Nanobody side chains against a RelE/ParE family toxin

This site asks a small binding surface to do two jobs at once. The target is a RelE/ParE family toxin of a type II toxin-antitoxin system, from Photorhabdus, and the surface in question is mostly helical. Greasy side chains lie there beside acids, bases and small polar groups, so a binder needs nonpolar contact in some places and charge or hydrogen bonding a few ångströms away. The binder is a nanobody, a single antibody domain that reaches its target mainly through three loops, CDR1 to CDR3. Structures and outcomes alike are computed here, not measured: they are likely, but no experiment has verified them.

Residues are numbered sequentially along each chain as shown, not by an antibody scheme.

Target sequence: MSSVIVTPAATRDINRLIDFLYQRDTVAAKSALSIISKHIQALESNVLSGRPTEIYPLFELIIPFGGTGYILLYRELPGSNTRYILAIRHQREINYKH

Starting nanobody: QVQLQESGGGLVQAGGSLRLSCKASGITFSDVMTTWYRQAPGKERELVALITTGGHAVTVDSVKGRFTISRDNVQNTVYLEMNNLKPEDTAVYYCNAQDLGSGPSYWGQGTQVTVSS

Here is the predicted structure of the unmutated complex.
């Protein structure tokens, strides 16, 4: 079982995504939190694991939501039981801030 | 120094209501994302509701329609209104404030909510 830490950067991403969705679709905004939270919990319990990126030790997990979804970037070092969530982006927002 | 103080917990009968408060000193709630978490004995801490710096409130599906998060900028206080409470809502409820700059995350000490069947 891995522990998960949501970094300040990922928290800023959640704040921005919720505010953006709220202005466009309040129903989607309310659902997005639940879906993101469920996937974070799945990482913590090892029910899900992301795929490796080109940059070791970075991994990404696709979070499906509606017709698109979110991409969650996390770091996991060998020998560590901790996954650090670094960024969360909507699929149309392909830039990650590291 | 930043401090968060939760209050308003207690023992309530199923179907009842409680209002939790999180009062802050050392930060201004309109500058942070505020989240309510809960942790039942033997379970992992889980997110329940959040309110963004922009004032947009959201809840998870398990409490949708029953819980409401709100913020009073004059009182520098965040609330969690809990209605139609169920025994499975029994937990310690924690307030969390996350500075969106480079600052750290802050936690309160928690307030116990117990819902009798």
């Amino acid at each position: 079982m891995s522990s998960v830490i949501v970094t300040p950067a990922a928290t800023r991403d959640i704040n921005r995504l919720i505010d953006f969705l709220y202005q466009r679709d309040t129903v989607a905004a309310k659902s997005a939190l639940s879906i993101i939270s469920k996937h974070i919990q799945a990482l913590e319990s090892n029910v899900l694991s992301g795929r490796p990126t080109e940059i070791y030790p970075l991994f990404e997990l696709i979070i499906p939501f509606g017709g698109t979804g979110y991409i969650l970037l996390y770091r996991e070092l060998p020998g560590s039981n901790t996954r650090y969530i670094l960024a969360i982006r909507h699929q149309r927002e392909i830039n990650y801030k590291h | 120094q930043v401090q968060l103080q939760e209050s308003g917990g207690g023992l309530v009968q199923a179907g009842g209501s409680l209002r939790l408060s999180c009062k802050a000193s050392g930060i201004t709630f309109s500058d942070v994302m505020t989240t309510w978490y809960r942790q039942a004995p033997g379970k992992e801490r889980e997110l329940v509701a959040l309110i963004t710096t922009g004032g947009h409130a959201v809840t998870v599906d398990s409490v949708k329609g029953r819980f409401t998060i709100s913020r009073d900028n004059v009182q520098n206080t965040v609330y969690l209104e809990m209605n139609n409470l169920k025994p499975e809502d029994t937990a310690v409820y924690y307030c969390n404030a996350q500075d969106l700059g480079s600052g750290p995350s802050y936690w309160g000490q928690g307030t116990q909510v117990t819902v009798s069947s």

In the starting model, the binder's CDR2 lies along the target's helices. Its Leu50 touches target Leu33, Val58 sits against Ile18, Lys30 and Leu33, and Thr52 and His56 both hydrogen-bond to Asp19. Thr53 bonds to Asn15. From CDR3, Gln98 rests on Pro8 and Thr11, while Leu100 covers Arg12 and Asn15 and bonds to Arg12 through its backbone. In the framework, Asp61 hydrogen-bonds to Ser34. Each candidate below is compared with the running best at that point.

1. The first candidate carries L50F, in CDR2, and its modelled interaction gets weaker; the starting design remains the running best. Leu50 makes a modest nonpolar contact with target Leu33. Phenylalanine keeps the greasy character but is larger, and the extra bulk may not be accommodated in this background. The model gives no dependable placement for the variant, so its contacts cannot settle the matter.

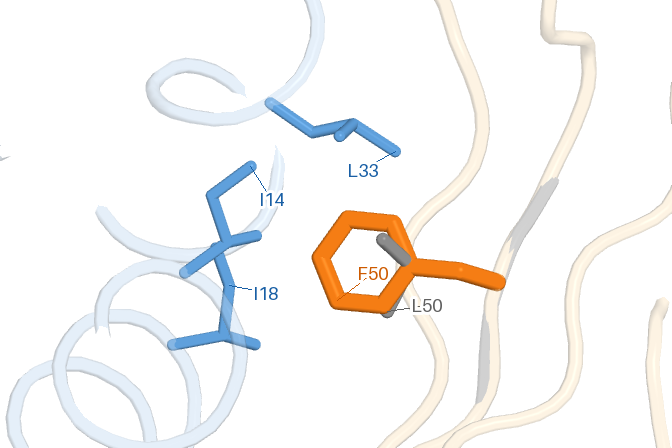
L50F, with the variant laid onto the earlier design's pose: old side chain gray, new one orange, and target Ile14, Ile18 and Leu33 blue. Only one of the repeated predictions is pictured each time, with dashes for its possible hydrogen bonds; only those that persist from model to model count as bonds in the text.

2. L50N/L100I changes CDR2 and CDR3 together, and the predicted binding weakens, so the pair is dropped. Leu50 touches target Leu33; Leu100 packs against Arg12 and Asn15. Asparagine is polar and suits a leucine neighbor poorly, which may contribute. Isoleucine is as greasy as leucine but branched differently. The two effects cannot be separated, and the predicted pose is too uncertain to compare contacts.

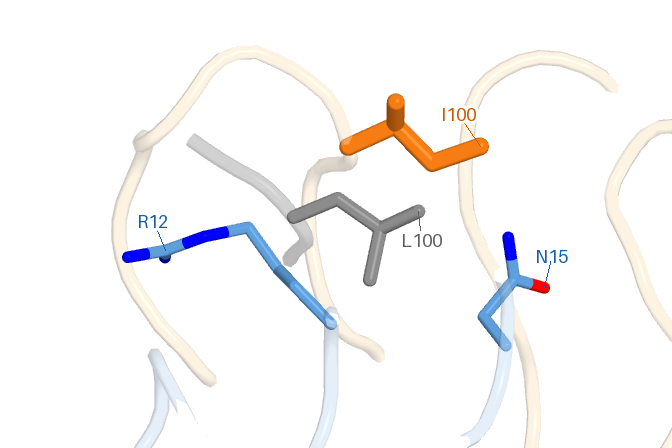
L100I, shown with target Arg12 and Asn15.

3. With L50R, the same CDR2 position receives a long, positively charged side chain, and the modelled interaction is again weaker than that of the running best, which stands. The likely difficulty is placing charge where Leu50 had offered target Leu33 a nonpolar surface. This remains an inference, since the variant's own position is not reliably predicted.

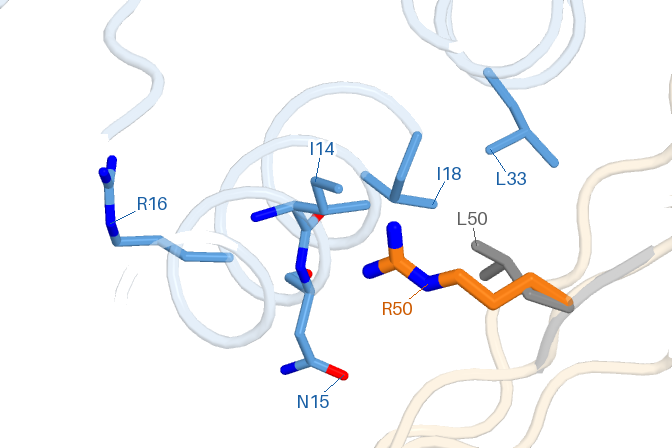
L50R, with the variant laid onto the earlier design's pose, near target Ile14, Asn15, Arg16, Ile18 and Leu33.

4. L100F, in CDR3, leaves the modelled interaction about where it was, and the running best is kept. Phe100 still packs on target Arg12 and Asn15, still bonds to Arg12 through its backbone, and adds contact with Thr11. The larger ring finds more to touch, yet that brings no clear predicted benefit, perhaps because the neighbors it reaches are largely polar.

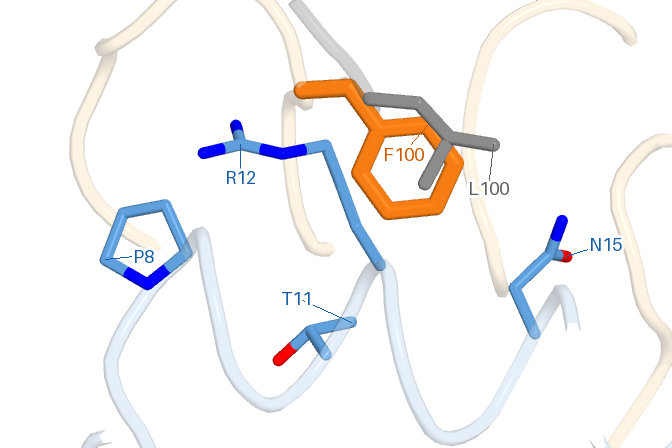
L100F, shown with target Pro8, Thr11, Arg12 and Asn15.

5. Q98M makes the predicted binding weaker, and the mutation is not carried forward. Gln98, in CDR3, lies against target Pro8 and Thr11. Methionine is of similar length but lacks the polar end; a long, flexible side chain with no polar group may be a poor trade here. The model does not place Met98 with any certainty.

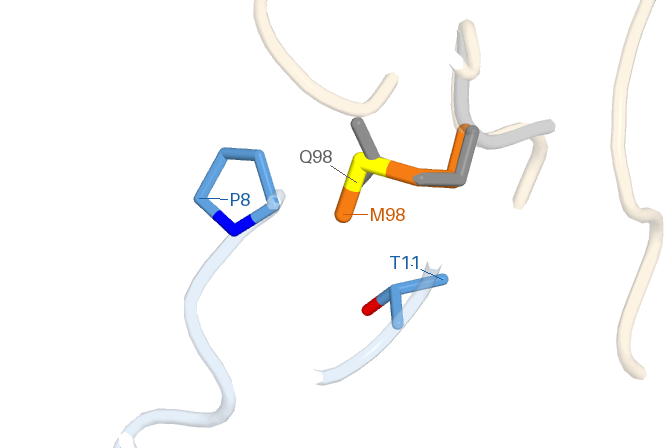
Q98M, shown with target Pro8 and Thr11.

6. Next comes V58F, late in CDR2, and this candidate also scores as a weaker modelled interaction, leaving the running best unchanged. Val58 is a compact side chain touching target Ile18, Lys30 and Leu33. Phenylalanine is also nonpolar, so size is the more plausible problem: the ring may be too large for the space valine fills. No reliable pose is available to test that.

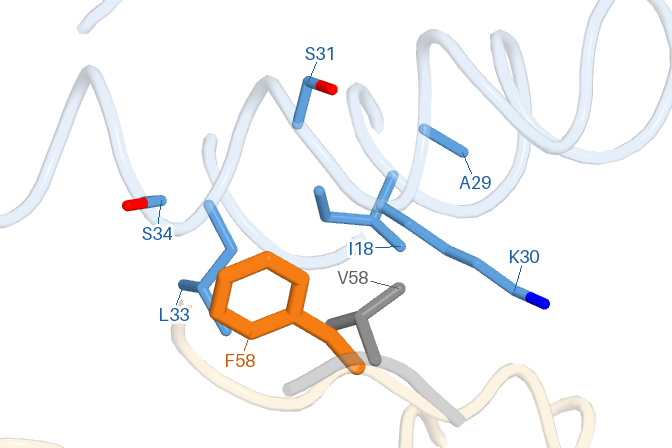
V58F, with the variant laid onto the earlier design's pose, near target Ile18, Ala29, Lys30, Ser31, Leu33 and Ser34.

7. H56Y replaces a CDR2 histidine with tyrosine, and the modelled interaction weakens; His56 is retained. That histidine hydrogen-bonds to target Asp19 and packs on both Asp19 and Tyr22. Tyrosine can also hydrogen-bond, but it is bulkier, and it may not fit the same place beside the acid. Its predicted position is too unsure to say whether the bond survives.

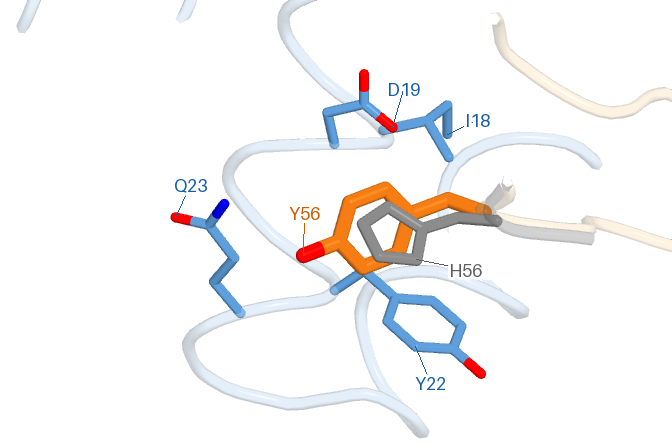
H56Y, with the variant laid onto the earlier design's pose, near target Ile18, Asp19, Tyr22 and Gln23.

8. G54R/Q98V pairs a CDR2 change with a CDR3 change, and the modelled interaction gets stronger, making this candidate the new running best. Gly54 had made only marginal contact with target Asp19; Arg54 now packs on it, a sensible match of positive with negative charge. Val98 keeps Pro8 and Thr11 and adds Arg12. Nearby, binder Asp99 gains a backbone hydrogen bond and a salt bridge to Arg12, while Leu100 gives up its own bond and packing there, and His56 no longer packs on Asp19. The gain belongs to the pair; neither mutation can claim it alone.

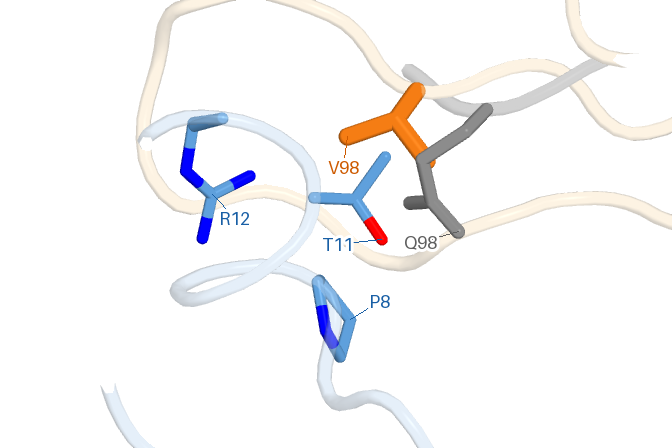
Q98V, shown with target Pro8, Thr11 and Arg12.

9. V58I/L100T yields a weaker modelled interaction, and neither mutation is adopted. In the running best, Val58 packs on target Ile18, Tyr22, Lys30 and Leu33, whereas Leu100 has only slight contact with Arg12 and Asn15. Isoleucine is a little larger than valine and threonine is more polar than leucine, so either could contribute. With an uncertain pose and two changes, the cause stays open.

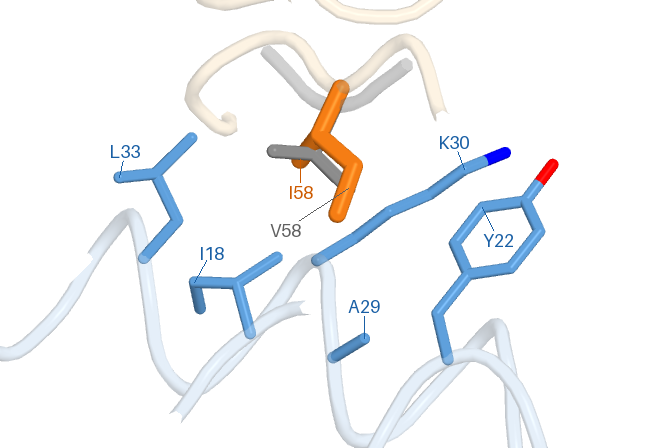
V58I, shown with target Ile18, Tyr22, Ala29, Lys30 and Leu33.

10. V98M brings a large drop in predicted binding, and Val98 stays. This CDR3 valine touches target Pro8, Thr11 and Arg12 with a short, branched side chain. Methionine is longer and more flexible, which may make it harder to settle in the same place. Its contacts cannot be read with confidence.

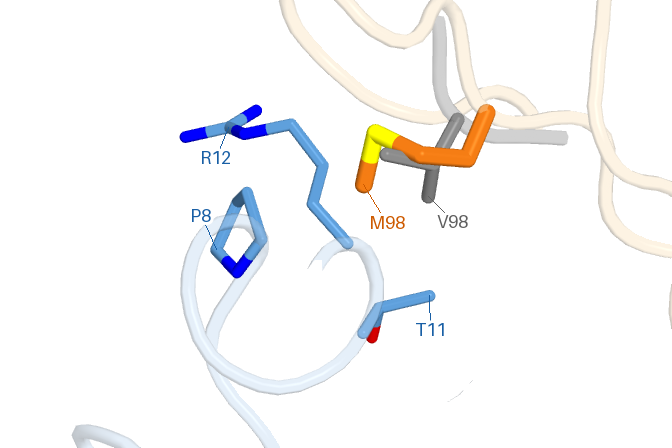
V98M, shown with target Pro8, Thr11 and Arg12.

11. D99S, in CDR3, makes the modelled interaction stronger and becomes part of the running best. The result is surprising, because Asp99 forms a salt bridge with target Arg12 and serine cannot. Ser99 does keep the backbone hydrogen bond to Arg12, and neighboring Leu100 regains packing on Asn15. Those contacts do not fully explain the improvement; perhaps a small, uncharged side chain is simply easier to accommodate here.

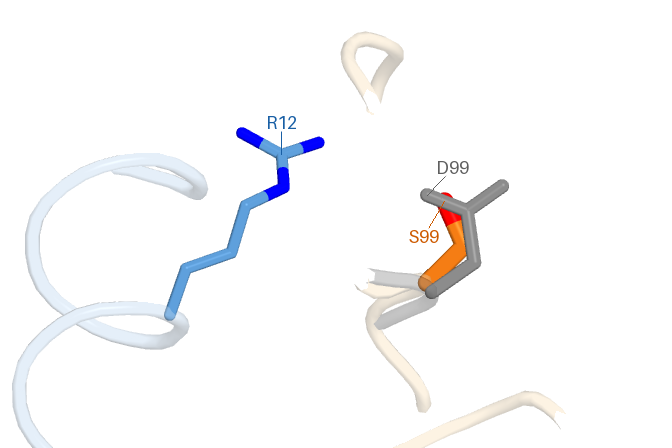
D99S, shown with target Arg12.

12. H56W/G103Y, in CDR2 and CDR3, makes the predicted interaction much weaker, so the running best holds. His56 hydrogen-bonds to target Asp19 and packs on Tyr22, while Gly103 bonds to Arg12 through its backbone. Both replacements are large aromatics, and crowding at either position could be responsible. The model offers no trustworthy pose, and the pair cannot be divided.

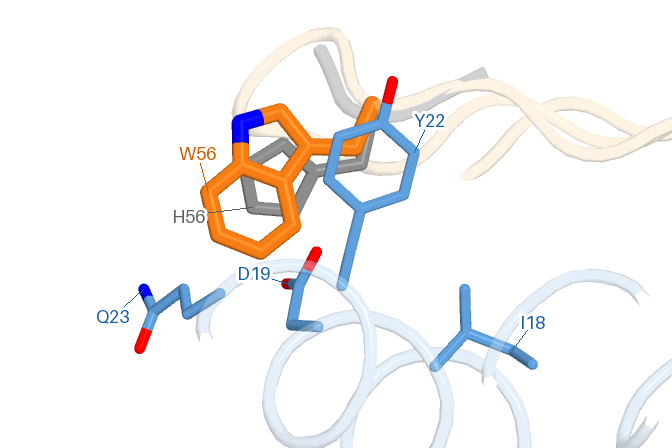
H56W, with the variant laid onto the earlier design's pose, near target Ile18, Asp19, Tyr22 and Gln23.

13. S99L weakens the modelled interaction, and Ser99 is kept. Leu99 retains the backbone hydrogen bond to target Arg12, so that bond cannot account for the loss. What disappears is the packing of neighboring Leu100 on Asn15. A bulky, greasy side chain beside a charged arginine is a plausible source of the trouble.

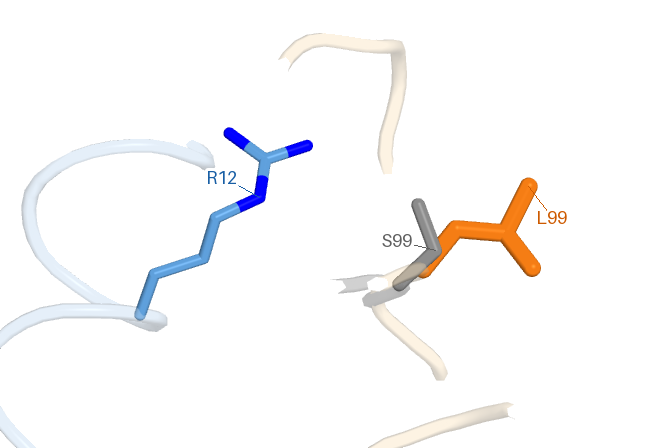
S99L, shown with target Arg12.

14. L50F returns, now alongside Arg54, Val98 and Ser99, and the modelled interaction becomes much stronger; this is the new running best. Leu50 touched only target Leu33, whereas Phe50 spreads over Thr11, Ile14, Asn15, Ile18 and Leu33. A broad aromatic ring suits the nonpolar part of this surface. Binder Met33 also reaches Arg12, and Ser102 adds a backbone hydrogen bond to Arg12, though Leu100 loses Asn15. The same mutation looked unfavorable in the starting design, so its effect appears to depend on the surrounding changes; which of them matters is not resolved.

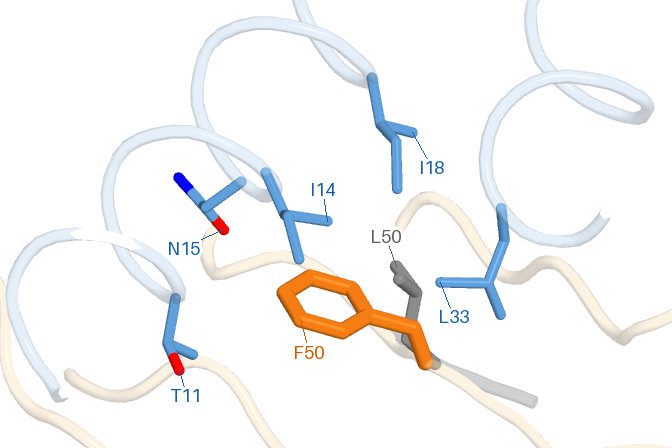
L50F, shown with target Thr11, Ile14, Asn15, Ile18 and Leu33.

15. F50L/A57S, both in CDR2, costs the modelled interaction heavily, and the running best is unchanged. Leu50 falls back to target Leu33 alone, giving up the other neighbors that Phe50 covers. Ser57 keeps the backbone hydrogen bond to Tyr22 that Ala57 made. The lost aromatic surface is therefore the likelier cause, although the serine was not tested separately.

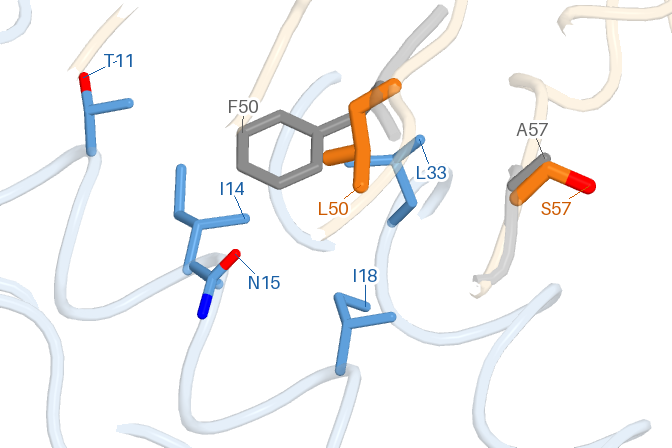
F50L and A57S, shown with target Thr11, Ile14, Asn15, Ile18 and Leu33.

16. F50I/T53V also leaves the predicted binding much weaker, and it is set aside. Ile50 holds on to target Ile18 and Leu33 but loses Thr11, Ile14 and Asn15. Val53 has no steady contact with the target, whereas Thr53 had a backbone hydrogen bond to Asn15. The smaller side chain at 50 and the lost bond at 53 may both matter, and their shares are unknown.

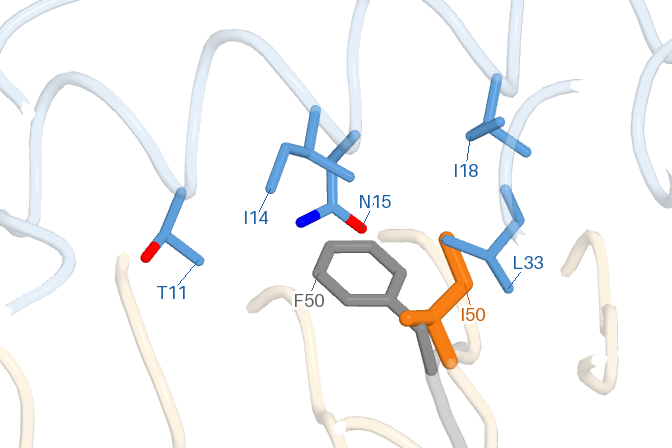
F50I, shown with target Thr11, Ile14, Asn15, Ile18 and Leu33.

17. T53L/R54K, adjacent in CDR2, produces a much weaker modelled interaction, and the running best survives. The direct contacts hardly change: Leu53 keeps its backbone hydrogen bond to target Asn15, and Lys54 still packs on Asp19. Only the backbone bond from binder Ser102 to Arg12 is lost, which seems too little to explain so large a drop. Greasy Leu53 beside polar Asn15 may be part of it.

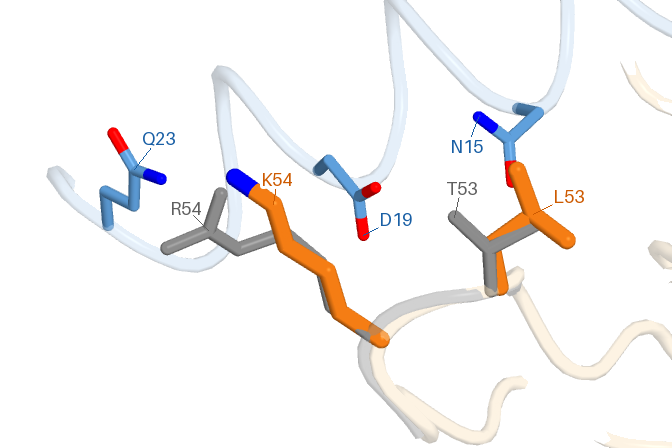
R54K and T53L, shown with target Asn15, Asp19 and Gln23.

The overall best is the candidate from paragraph 14, which differs from the starting design by L50F, G54R, Q98V and D99S. Its modelled interaction is much stronger than the starting design's, and its interface is confidently predicted.

Final nanobody: QVQLQESGGGLVQAGGSLRLSCKASGITFSDVMTTWYRQAPGKERELVAFITTRGHAVTVDSVKGRFTISRDNVQNTVYLEMNNLKPEDTAVYYCNAVSLGSGPSYWGQGTQVTVSS

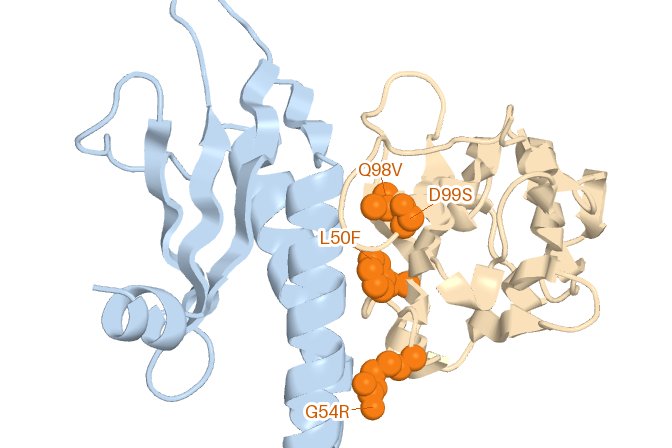
The whole final complex, target pale blue and binder pale orange, with the side chains that differ from the start as orange spheres.

What this target wants, as far as the predictions go, is a nonpolar center with polar and charged contacts around it. At binder position 50 they favor phenylalanine, which covers Ile14, Ile18 and Leu33, but only once the other changes are in place. Arginine is disfavored there, and asparagine, leucine and isoleucine fared poorly in pairs.

Beside target Asp19, the predictions favor His56 over larger aromatics, with Thr52 hydrogen-bonding to the same acid. Arg54 suits that acid by charge, though it was only ever tested with a partner. Thr53 is best left alone, with the same caution. At 58, compact valine is preferred; phenylalanine is disfavored, and isoleucine did poorly in a pair.

Around target Arg12, CDR3 works largely through its backbone, with bonds from Ser99, Gly101, Ser102 and Gly103. The predictions favor a small, polar serine at 99 over aspartate or leucine, even though aspartate offers a salt bridge. At 98 they disfavor methionine, while valine did well alongside G54R. Position 100 tolerates phenylalanine without gaining from it. Asp61, which pairs with target Ser34 and Lys38 in the final model, was never varied and seems worth keeping.

The main things to avoid are charge in the nonpolar center, bulk where valine or histidine already fits, and the assumption that a mutation which fails in one background will fail in every other.